# Editing an antibody against bacterial holo-[acyl-carrier-protein] synthase

The target is bacterial holo-[acyl-carrier-protein] synthase: MIKGIGIDIIEIKRMKDAVKKYGDNFLNKVFTPRELKYCRSRRALKFPELAVRFAAKEAYSKAIGTGITGFGRKQNGISWQEIEVVNEKSGKPRLTVRGKLSKKAHVSLSHSRDYAVASVYVEN

The starting antibody Fv, with heavy (HC) and light (LC) chains each numbered sequentially: VH: EVQLVQSGAEVKKPGASVKVSCKASGYTGDSYLIHWVRQAPGQGLEWIGGILHGLGVTIYRRKFQGRVTMTADTSTSTVYMELSSLRSEDTAVYYCARKPSTDKDYWGQGTLVTVSS VL: DVQVTQSPSSLSASVGDRVTITCRSSQSIDDFFGLYGPSWYLHKPGKAPQLLIYETSNRASGVPDRFSGSGSGTDFTLTISSLQPEDFATYYCMQKYKFRFTFGQGTKVEIK

This is the structural model for those sequences.
């Protein structure tokens, strides 16, 4: 039984532009330290991987029907830092929610050169 | 130079389906997002949905969920919008469009679909 | 779902007039990207819509500088500083949110 489904698409260029404009302020507000570690390679950020994680958080909030409390709207919602994409040893992405692995949330990530897509479905 | 070329005008009866094509040329990316927008006579612009070619994603406006299907043919760089269970209020000019996060949009020329008894 | 309302629905003006059209959305758009905001379109019968302004205030390629956009939050404005004969058309604001588009109902600018 499915509680909800969410899909989000992010242009990878917009992720690049946001990081260029806002730097660590943006990165540290949206992504967890573990996510940032995964998305770095030596001295470079993996923008497709950042974009799919952003999209995954958006898709999750849509699937549960609450939206993400963005800048200035932190009431009754889930924050960016409370949703985390982690990877199993196999490479399969999973979600943690408020620090706990979600057994009922399932995530799929994909990207091309220009776009990143995440889909999330949540079981009852 | 990016161009979007749509199929020709259609006349349909209520209850039938219509399938409009949109061929992209001059595009070099491995994926692209095509939106469909219509304008009925005397009405404003109305977004129907979109298809992200190359990643297999469709997003439909709720009003059209269940009546619209968007598909793509990778080999011809063509996307299709099919609208079923046609009614007279579906009479409109249908546009496909590509709207990147840049200073340019690309729009097809429009396809008139007329639904009449 | 974001709702978008334009004002006015129509107006009459003369060549040389300053024209202001407003667009109000039912909810504020994510500001993490800093350039999210409505696009403005000009539409004439028999032609595809023409992009004028993207992301609140950026003029599209080839658009004259008499067109400007501004606003924040839920309230946005298109201004035509000196109306020209080719500017008589219907204008639409369009909000993009999570790759869903919502158009305002349009503002018809007619010659007085």

All structures and binding changes come from computer predictions for each variant, not from measurements.

## CDR-L1 and CDR-L3

The first design, LC F33Y + LC F99S, has stronger predicted binding. LC F33 lay against target R14, M15, A18 and F54; the tyrosine instead meets Y22, F26 and K29 and hydrogen-bonds to N25. LC S99 trades packing on target I9, E11 and Y115 for hydrogen bonds to D8 and the I9 backbone, while LC K96 loses its salt bridge to target E11. Either new hydroxyl could help, and both edits go forward in the current lead.

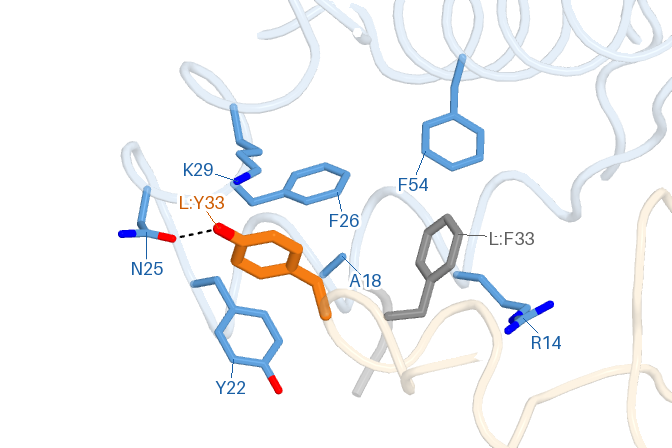
LC F33Y, with the old side chain gray, the new one orange and target residues, including R14, Y22, N25 and F26, blue. Throughout, dashed lines are the polar contacts of just the one model drawn; the text counts only contacts that most of the models share.

LC Y33P + LC Y36H leaves predicted binding about the same, so neither edit is kept. Proline gives up the bond to target N25 and only grazes Y22. Histidine still touches target F54 but loses the hydrogen bond to E58. New packing elsewhere, including LC F32 on target F71, may compensate.

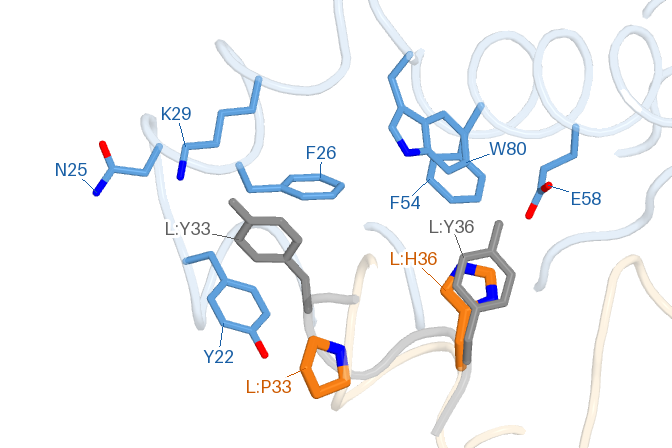
LC Y33P + LC Y36H with target Y22, N25, F54 and E58.

## The HC loops

With HC G29D, predicted binding is essentially unchanged and the current lead stands. Glycine skimmed target R113 and D114; aspartate forms a salt bridge with R113 but sits near the negative D114, which loses its hydrogen bond from HC Y27. These effects plausibly cancel.

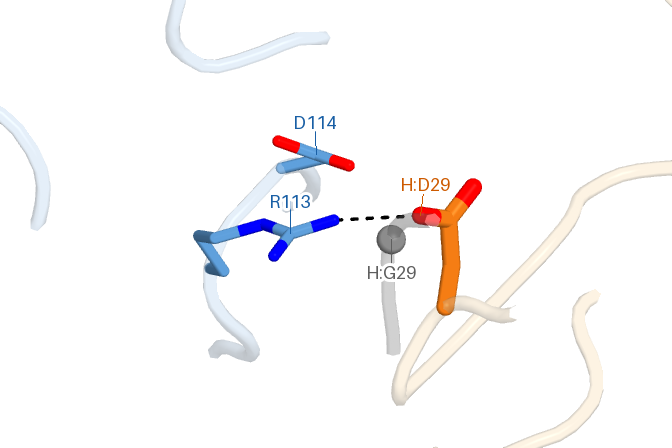
HC G29D with target R113 and D114.

HC L52F + LC S28H makes predicted binding far weaker and is dropped. HC L52 rested against target I9 and Y115, whereas LC S28 had no consistent partner. A rigid ring may crowd the leucine's site, but this design cannot be placed reliably on the target, so the cause is uncertain.

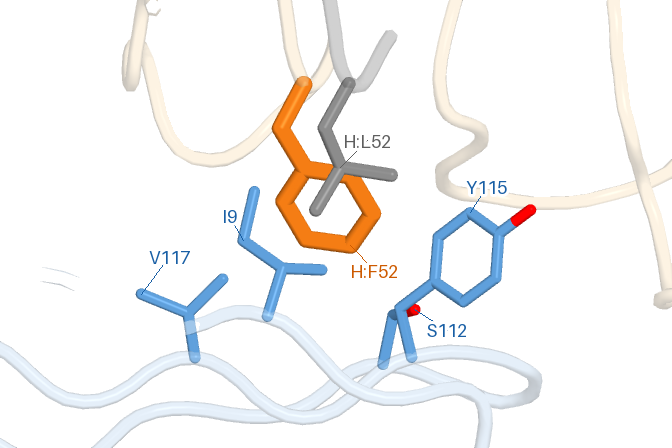
HC L52F with target I9, S112, Y115 and V117.

Predicted binding is also far weaker for HC S31I + HC T102R, which is discarded. Isoleucine lacks the hydroxyl that bonded to target S112, and arginine brings positive charge where threonine touched target R14. Either could hurt, though the modelled complex is too uncertain to show new contacts.

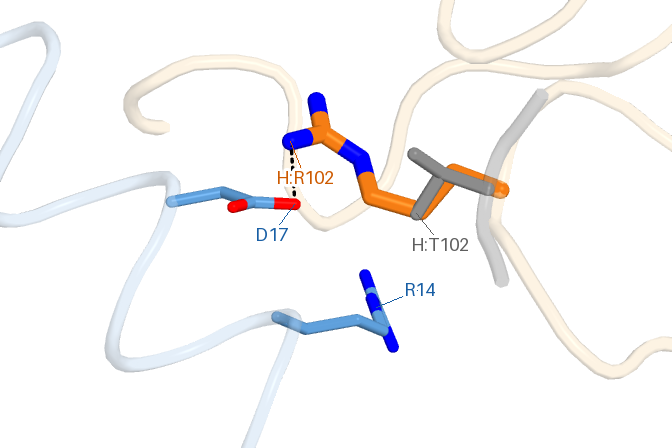
HC T102R with target R14 and D17.

## Along CDR-L1

LC G34H has little effect on predicted binding and is not retained. Glycine brushed target R14 and Y22, and histidine adds only a glancing contact with K21. The larger side chain apparently finds little to grip.

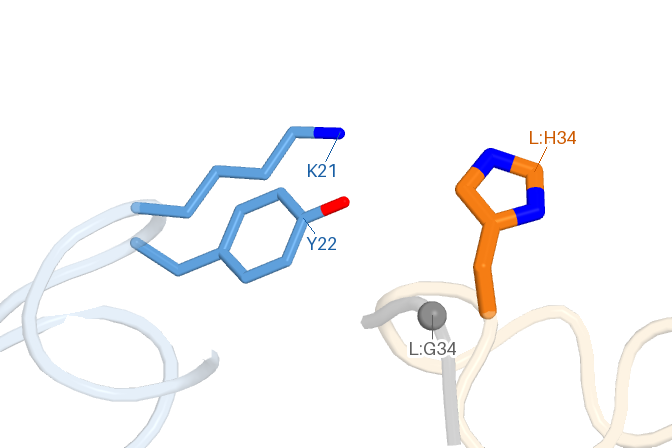
LC G34H with target K21 and Y22.

After LC I29R, predicted binding stays level and the current lead remains. Neither isoleucine nor arginine engages the target steadily, which may explain why such different chemistry is tolerated despite some shifting contacts elsewhere.

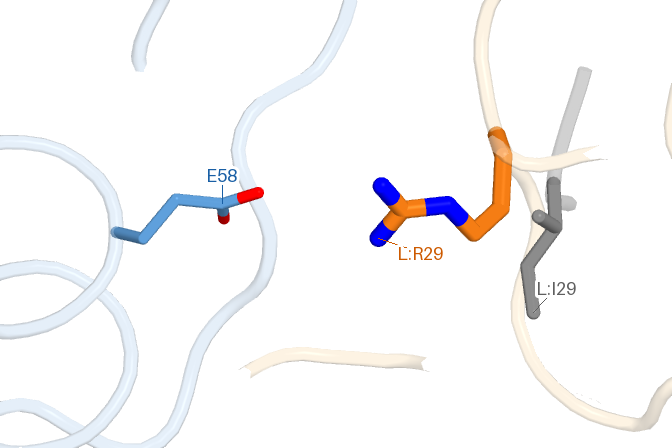
LC I29R with target E58, the old binder overlaid on the new pose.

LC L35F gives stronger predicted binding and joins the current lead. Leucine packed against target R14, F26 and F54; phenylalanine keeps these neighbours and also reaches I10, M15 and A18. The larger ring probably fills this mostly hydrophobic pocket more completely.

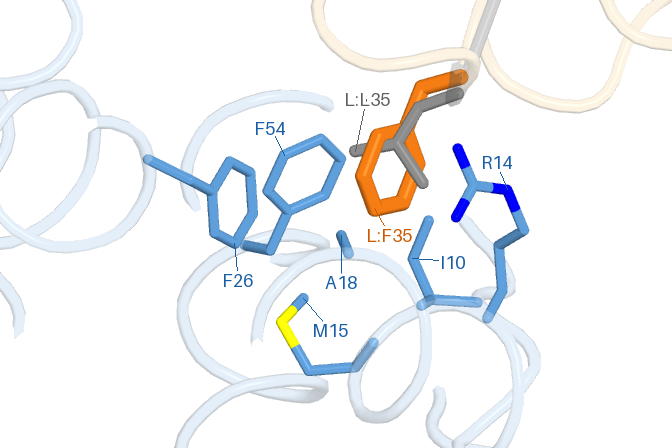
LC L35F with target I10, R14, M15, A18, F26 and F54.

## Along CDR-H2

Predicted binding hardly moves with HC T58R, which is left behind. Neither residue has a consistent target contact, so the added charge seems to have no partner.

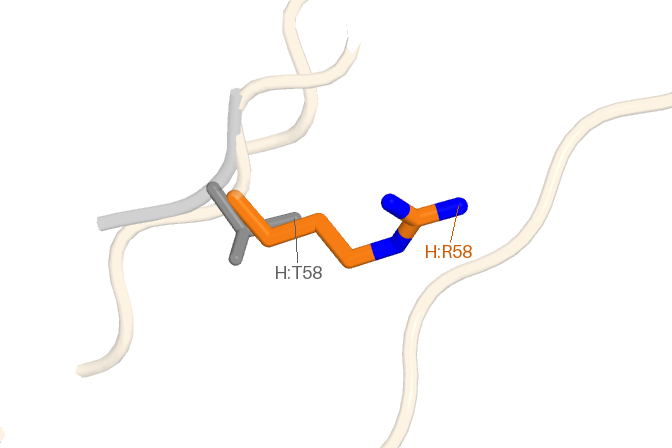
HC T58R, with no target residue near enough to draw.

Next door, HC I59M yields weaker predicted binding, so isoleucine stays. Both side chains touch target I9, but HC L33 now loses its own contact with I9, even as LC K96 regains its salt bridge to target E11. Branched isoleucine may support this hydrophobic cluster better than flexible methionine.

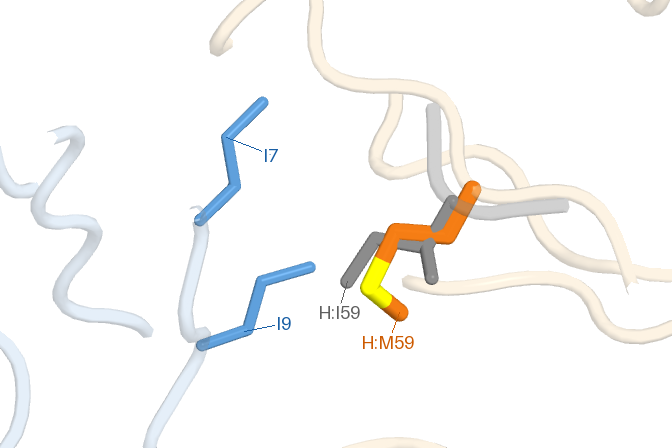
HC I59M with target I7 and I9.

## CDR-H1 together with CDR-H3 and CDR-L1

For HC S31G + HC S101Y, predicted binding is weaker and the current lead holds. HC S101 only grazed target E11 and K13, whereas tyrosine lies against K13, R14 and D17. Glycine, however, forfeits the hydrogen bond to target S112. That loss may outweigh the added packing, although the tyrosine could itself be unfavorable.

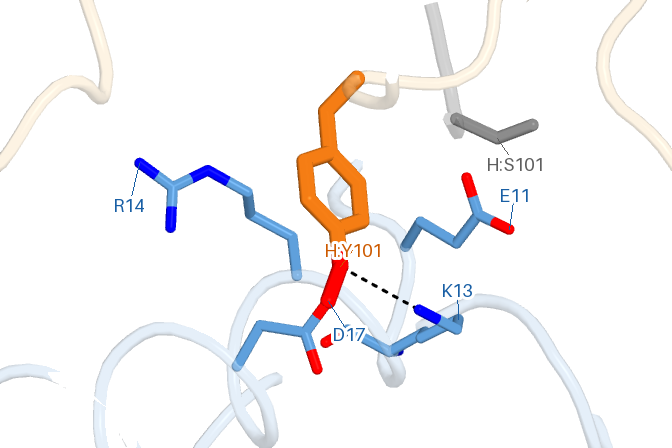
HC S101Y with target E11, K13, R14 and D17, the old binder overlaid on the new pose.

HC S31E + LC F35N produces far weaker predicted binding and is set aside. The binder shifts on the target. Glutamate still bonds to target S112 but brings negative charge near D114. Asparagine abandons the phenylalanine's packing, retaining just a light touch on target R14. A small polar residue probably suits that pocket poorly, though charge repulsion may share the blame.

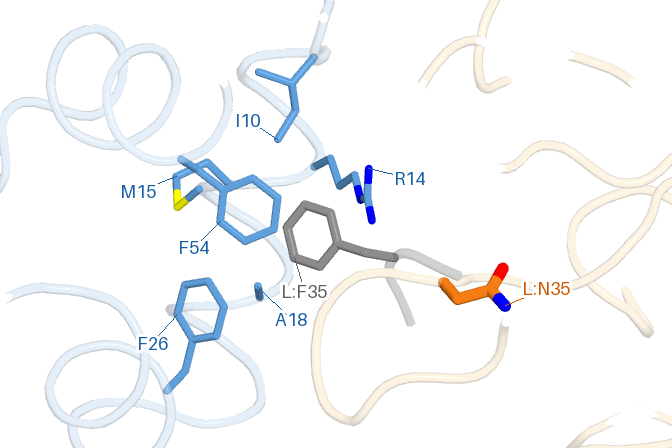
LC F35N with target I10, R14, M15, A18, F26 and F54.

Weaker predicted binding follows HC Y32N + LC F32M, so neither edit advances. HC Y32 had only a marginal contact with target Y115, which asparagine loses. LC F32 nestled against target K29, V30, F54 and W80, while methionine merely skims Y22, K29 and F71. Losing that aromatic packing seems the likelier cause, but the edits are not tested separately.

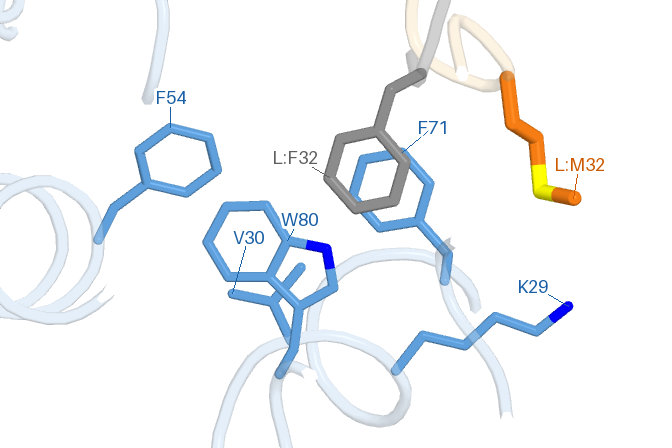
LC F32M with target K29, V30, F54, F71 and W80.

## CDR-H3 together with CDR-L3 and CDR-H2

With HC D103P + LC K98L, predicted binding is stronger, and this design becomes the current lead. Leucine preserves the lysine's packing on target E58 and K62 but loses its hydrogen bonds to S61 and K62. Removing a positive charge beside K62 may help. Neither residue at HC 103 contacts the target steadily, though proline could stiffen the loop. The contacts do not settle which edit matters.

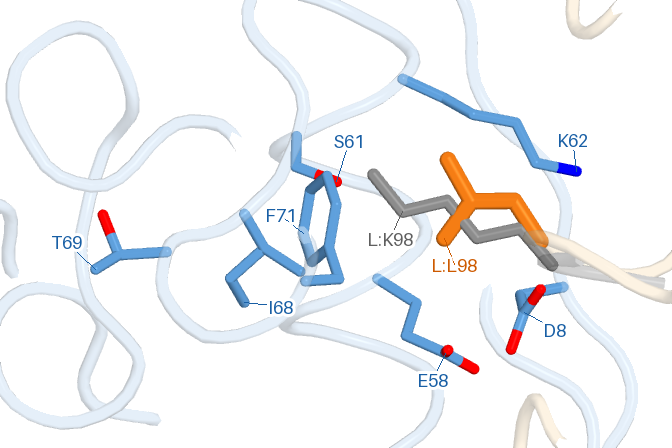
LC K98L with target residues including E58, S61 and K62.

HC L52Y + HC S101A leaves predicted binding far weaker and is not adopted. Tyrosine puts a ring where leucine fitted against target I9 and Y115. In the current lead, HC S101 hydrogen-bonds to target E11 through both backbone and side chain, and alanine cannot supply the latter. Crowding and lost bonding are both plausible, but there is no dependable model of the new contacts.

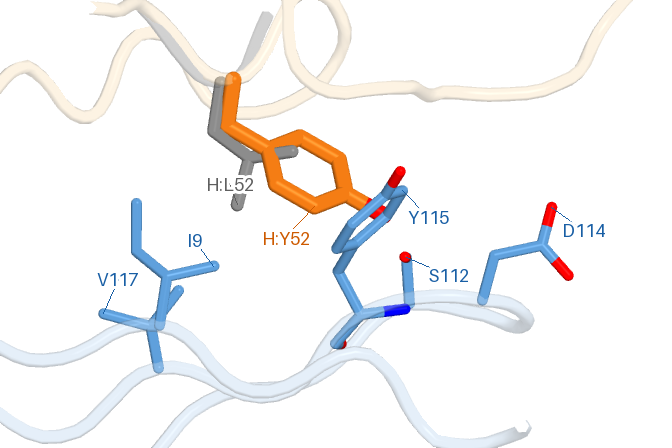
HC L52Y overlaid on the earlier design's pose, with target I9, S112, D114, Y115 and V117.

## The whole interface

The best design overall carries HC D103P + LC F33Y + LC L35F + LC K98L + LC F99S, and its predicted binding is far stronger than the starting antibody's.

Its sequence: VH: EVQLVQSGAEVKKPGASVKVSCKASGYTGDSYLIHWVRQAPGQGLEWIGGILHGLGVTIYRRKFQGRVTMTADTSTSTVYMELSSLRSEDTAVYYCARKPSTPKDYWGQGTLVTVSS VL: DVQVTQSPSSLSASVGDRVTITCRSSQSIDDFYGFYGPSWYLHKPGKAPQLLIYETSNRASGVPDRFSGSGSGTDFTLTISSLQPEDFATYYCMQKYLSRFTFGQGTKVEIK

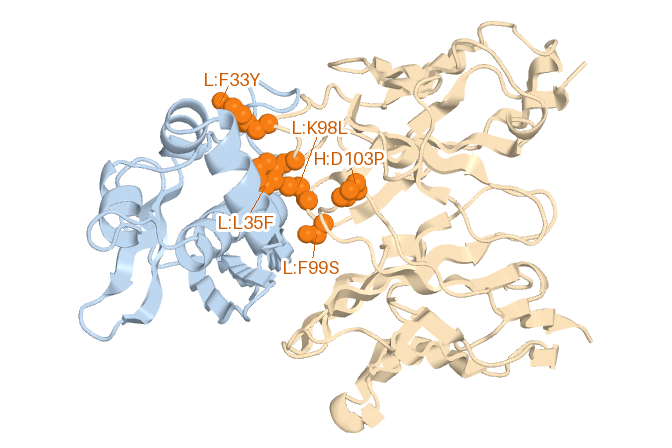
The whole final complex, with the target pale blue, the binder pale orange and side chains that differ from the start as orange spheres.

Against the target's helices, the predictions favor aromatic side chains in CDR-L1. The clearest case is LC F35, in the pocket lined by target M15, A18, F26 and F54. LC F32 covers target V30 and W80, while LC Y33 and LC Y36 add hydrogen bonds but appear more replaceable.

Over target I9, Y115 and V117, the favored surface is aliphatic: HC L33, L52, L55, V57 and I59. Small hydrogen-bonding residues accompany it, with HC S31, HC S101 and LC S99 pairing with target S112, E11 and D8, respectively. LC E55 offers an acid to target R14, and LC L98 offers neutral packing beside K62.

The predictions argue against methionine at HC 59. More tentatively, because those edits come in pairs, they disfavor rings at HC 52, replacing HC S31, and removing the rings at LC 32 or LC 35. Added charges that lack a partner, or that sit beside a like charge, bring no predicted gain.